Engineer: What surface of the target does this minibinder cover?

Analyst: It covers a helix and its flanking loops on a ubiquitin-like domain-containing protein from Blepharisma stoltei. The helix displays a cysteine and leucines, with acidic residues toward one end and a loop containing threonines and serine at the other. Every structure and binding outcome here comes from computation, and none is a measurement.

Engineer: The target sequence is: MRITIEPERTLGIEAISVDPNYDDTIENVMCLISLKITTVSSSELELIYNGRLLPLSTTLDKQNIREGHTLQLKRRRTSCCTLL

The starting binder, 81 residues long, is: QEYPYFSSYDYEYLRYEFRQQRRYLEALLASGKISEQFFENFENVYRYLIRWGQRDPKRLLRSRLFRELQRLFERALQQQQ

How do they fit together?

Analyst: Binder helices 2 and 4 make most of the contact. Their V45, L65 and L72 cover the target's C31, L32 and L35, while binder arginines pair with the target's D19, D23 and E27. Changes are always in the binder, and each candidate is built from and compared with the incumbent, the best design so far.

Engineer: What does Q37A/L77V do?

Analyst: It is predicted to be helpful and becomes the incumbent. In helix 2, alanine rests against target T39 and V40 just as glutamine does, so a long polar side chain may be unnecessary there. Position 77, in helix 4, has no lasting target contact either way. Neither change can be credited alone.

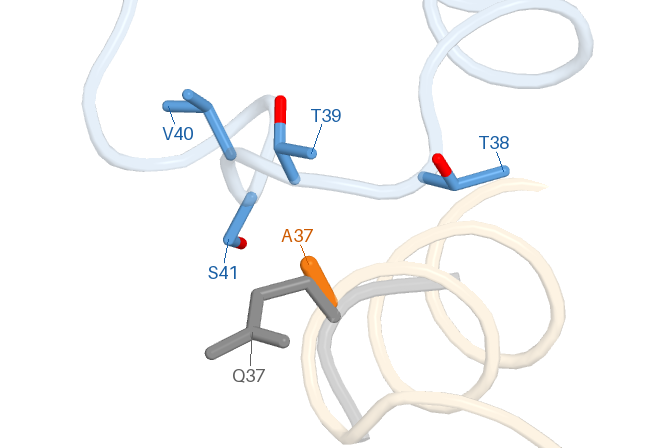
Q37A beside target T39 and V40, with the old side chain gray, the new one orange and target residues blue. Here and below, any dashes link polar atoms that lie close in one sampled model; the text goes by what most predictions agree on, which may be fewer bonds.

Engineer: And Y48P/R64L?

Analyst: Computed binding goes down sharply, and the binder has no reliable placement. In the incumbent, Y48 hydrogen-bonds to target T25 and lies across E27, N28 and C31, while R64 forms a salt bridge with target D19. Proline could disrupt helix 2, and leucine cannot pair with an acid.

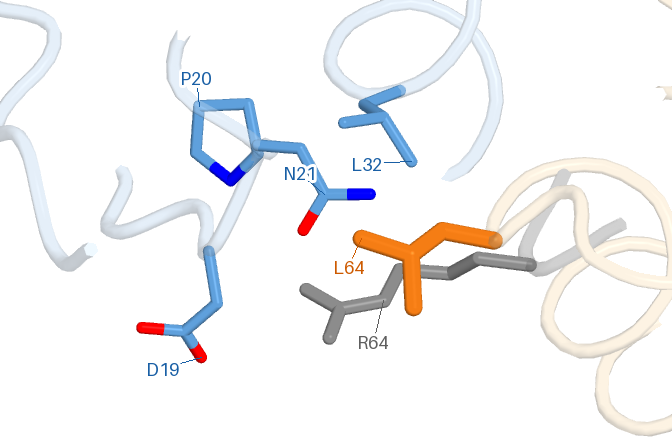
R64L with target D19, P20, N21 and L32.

Engineer: How does E40Q/N44Y fare?

Analyst: It comes out level in the prediction, so the incumbent stays. Q40 preserves the hydrogen bond to target S41. Y44 trades a hydrogen bond with target S42 for contact with M30, C31 and S42, but binder N41 loses its bond to the target's S34 backbone. Gains and losses may cancel.

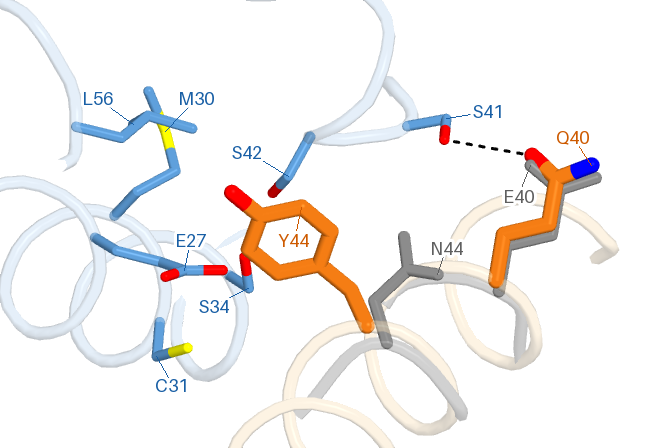
N44Y and E40Q with target M30, C31, S41 and S42.

Engineer: What about V45A/L72I?

Analyst: This candidate is superior by the score and takes over as incumbent. A45 still meets target C31 and L35, whereas I72 only grazes the L35 that leucine leans on. The contacts don't explain the gain, though alanine suits helices and might let helix 2 settle more comfortably.

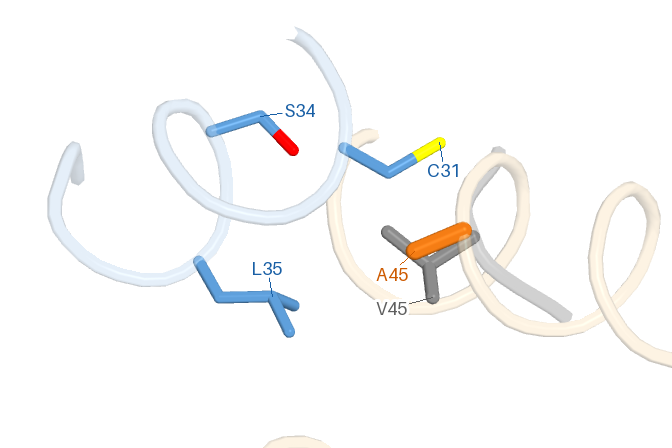
V45A facing target C31, S34 and L35.

Engineer: Where does F38L/L65D land?

Analyst: Far behind in the prediction, with no dependable binding arrangement. The incumbent's F38 touches target T38, and its L65 covers target C31 and L32. Burying aspartate against that nonpolar patch is probably costly, although F38L may contribute too.

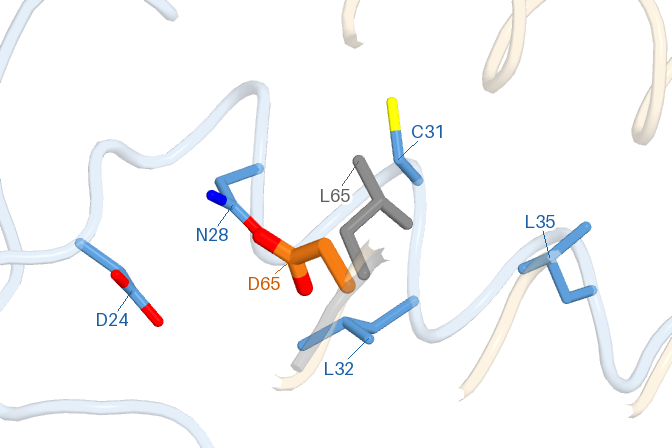
L65D, laid onto the earlier design's pose, near target N28, C31 and L32.

Engineer: What happens with N41L/A45Y?

Analyst: It is predicted to be very harmful, leaving the binder's position uncertain. N41's amide hydrogen-bonds to the target backbone at S34, I37, V40 and S42, which leucine's side chain cannot do. Tyrosine may also be too bulky for A45's place against target C31 and L35.

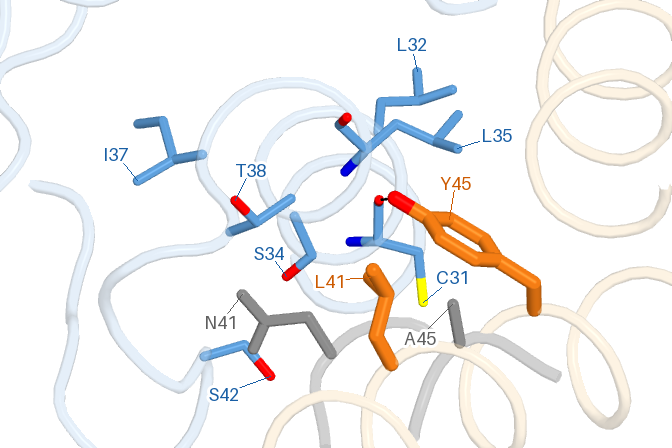
N41L and A45Y with target C31, S34, L35, I37 and S42.

Engineer: And Y13R alone?

Analyst: It is predicted to be harmless, with no gain, and is not kept. Neither residue at this helix 1 position holds a target contact. Elsewhere, binder R64 loses its salt bridge with target D19, at no evident cost.

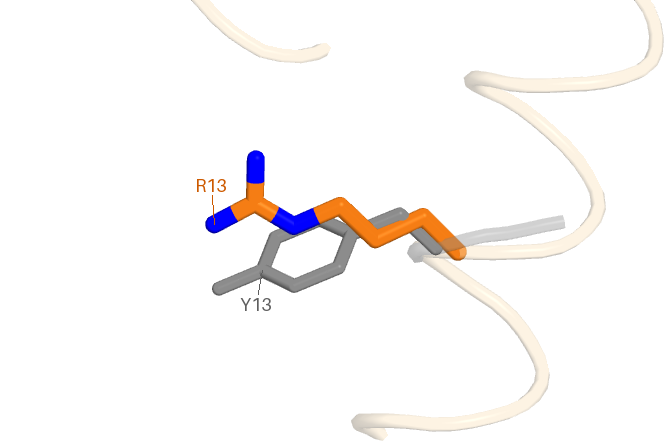
Y13R, with no target residue near enough to draw.

Engineer: What does E40A/R51L give?

Analyst: Computed binding stays about the same, as does the incumbent. A40 gives up the hydrogen bond to target S41, and L51 the salt bridge with target E27. Both interactions seem dispensable, perhaps because water competes well for such polar groups.

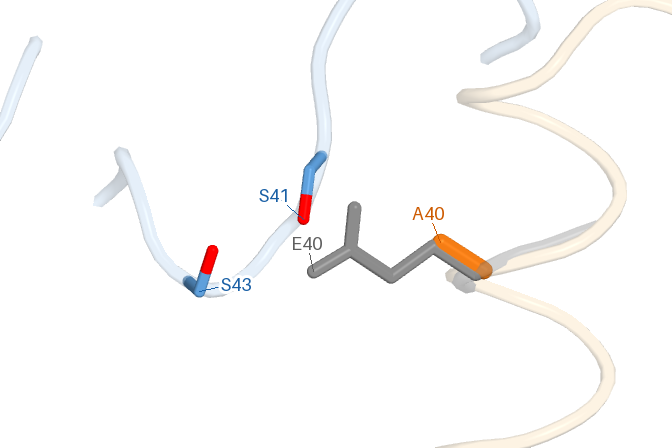
E40A near target S41 and S43.

Engineer: How about E40S/Y48R/R64K/L69M?

Analyst: It is markedly inferior by the score. S40 scarcely reaches target S41, but R48 hydrogen-bonds to target T25 and N28 and pairs with E27. K64 retains the bridge to target D19, and M69 stays against target L35, as leucine does. These plausible contacts don't account for the drop, and no single change can be blamed.

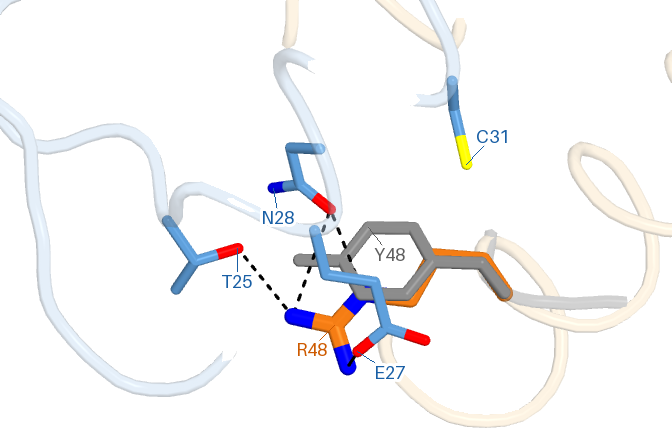
Y48R with target T25, E27, N28 and C31.

Engineer: What of R51N?

Analyst: The prediction is essentially unchanged, so the incumbent stands. Asparagine loses the salt bridge with target E27 and finds no replacement. This single change supports the inference that the bridge adds little.

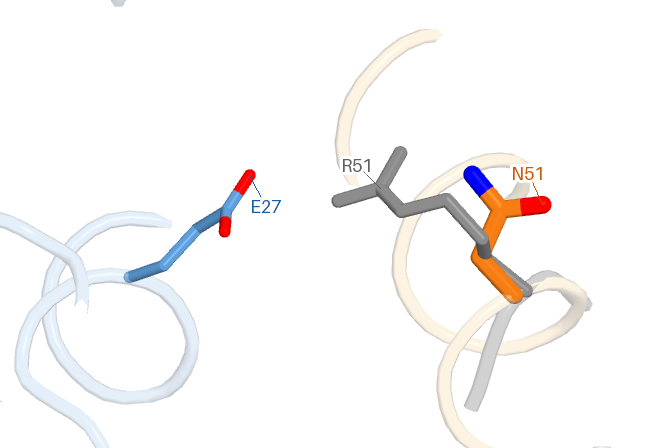
R51N near target E27.

Engineer: And N44S/Y48M/R62K/R64A?

Analyst: Computed binding goes down a long way. S44 loses a faint contact with target S42. M48 still covers target E27, N28 and C31 but lacks the bond to T25, while K62, in helix 3, gains a backbone hydrogen bond with target N21. A64 touches target P20 and abandons D19. Every candidate replacing R64 so far fares badly, but each also alters position 48, so the cause is unresolved.

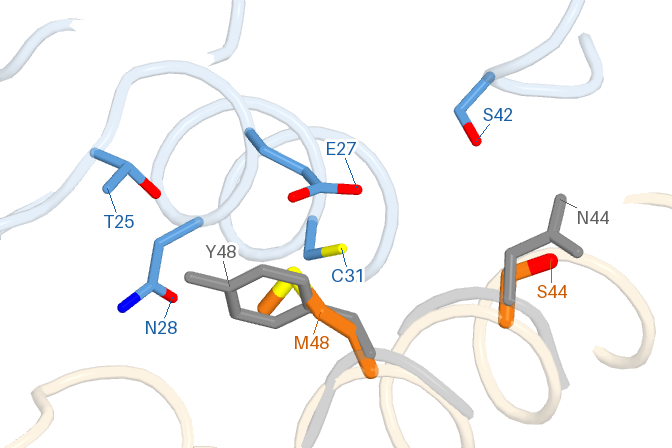
Y48M and N44S with target T25, E27, N28, C31 and S42.

Engineer: What if A37Q/A45V restores those starting residues?

Analyst: That comes out behind in the prediction. Q37 still meets target T39 and V40, and V45 still meets target C31 and L35. With the partners unchanged, at least one alanine seems to help through fit or helix stability.

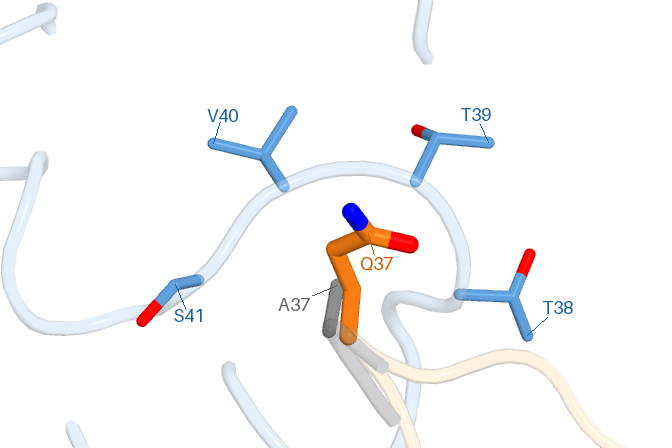
A37Q with target T38, T39, V40 and S41.

Engineer: How does D10E/E12R/W52E/G53A do?

Analyst: Computed binding goes up, and all these changes enter the incumbent. None of the positions, in helices 1 and 2, holds a steady target contact before or after, so contacts offer no explanation. Replacing glycine with alanine could firm up helix 2, but that is untested by itself.

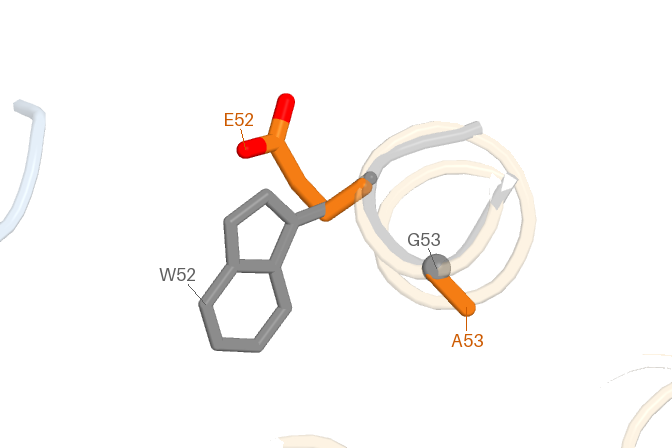
W52E and G53A, with no target residue within drawing range.

Engineer: And S35L/F38W/N41T/A45G?

Analyst: It falls far behind in the prediction. Binder loop residue 35 loses its hydrogen bond to the target's T38 backbone, and W38 hardly reaches that threonine. T41 touches target S34 and L35 but makes none of asparagine's backbone bonds. G45 loses target L35 and only brushes C31. Together, these losses probably loosen the hold on the target's helix end and loop.

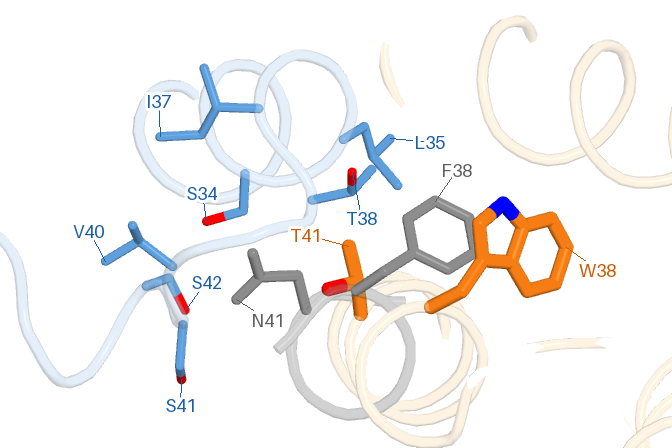
N41T and F38W with target S34, L35, T38, V40 and S42.

Engineer: What comes of F38L/E68K?

Analyst: The pair is predicted to be strongly harmful. L38 still touches target T38, whereas K68 loses glutamate's contact with target L35. Lysine might be repelled by the target's neighboring K36, or phenylalanine might support the binder's fold better than leucine. This candidate cannot separate those explanations.

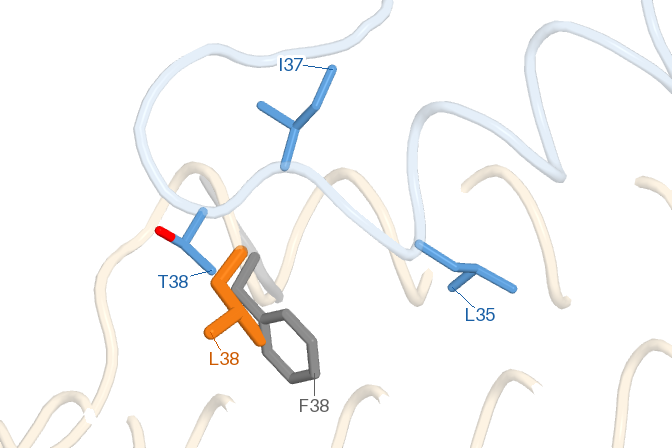
F38L with target L35, I37 and T38.

Engineer: And Y48V?

Analyst: It comes out ahead in the prediction and becomes the incumbent. Valine keeps contact with target E27 and C31 but gives up T25 and N28. Binder E52 now hydrogen-bonds to target N28, and binder F42 meets target L35. Removing the ring may give E52 access, and tyrosine's hydrogen bond appears expendable.

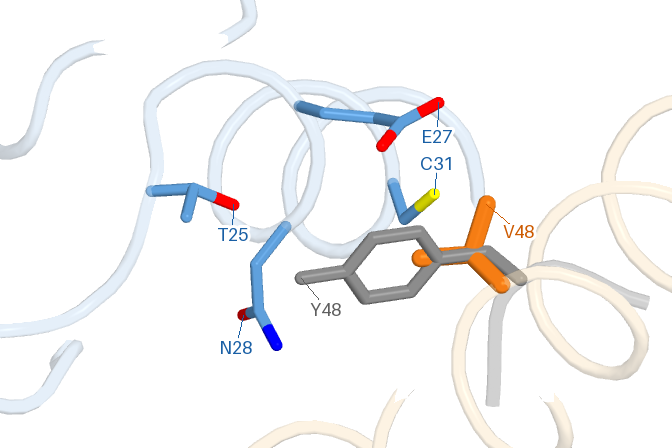
Y48V with target T25, E27, N28 and C31.

Engineer: Which design is best overall?

Analyst: That one, which is far superior to the start by the score and has a confidently modelled interface. It carries D10E/E12R/Q37A/V45A/Y48V/W52E/G53A/L72I/L77V.

Its sequence is: QEYPYFSSYEYRYLRYEFRQQRRYLEALLASGKISEAFFENFENAYRVLIREAQRDPKRLLRSRLFRELQRIFERAVQQQQ

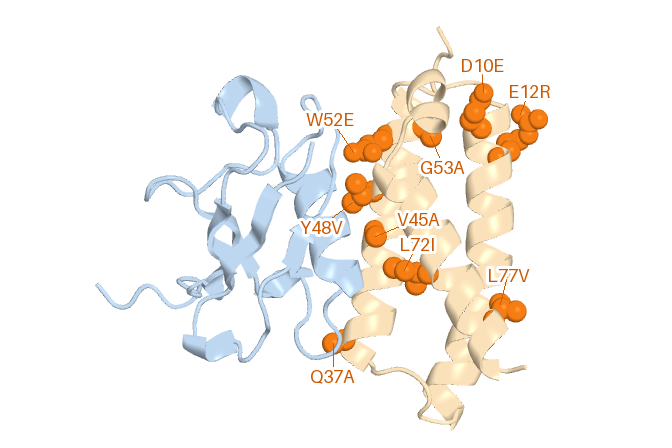
The final complex, with the target pale blue, the binder pale orange and side chains that differ from the start as orange spheres.

Engineer: So what does this target want from a binder?

Analyst: The predictions favor nonpolar cover for target C31, L32 and L35, supplied by binder F42, A45, L65, L69 and I72. They favor compact side chains along helix 2: valine over tyrosine at 48, and alanine at 37 and 45, although neither alanine is tested alone.

At the target's helix end and following loop, they favor keeping binder N41 and S35 for backbone hydrogen bonds, with F38 against target T38. They also favor keeping binder R64 by target D19 and binder E68 by target K36. The evidence for all these comes from combined changes. Binder positions 13, 40, 44 and 51 look tolerant.

The predictions argue against a charge at 65, proline within helix 2, and tyrosine or glycine at 45, again judging from combinations. Extra polar contacts alone do not ensure better computed binding.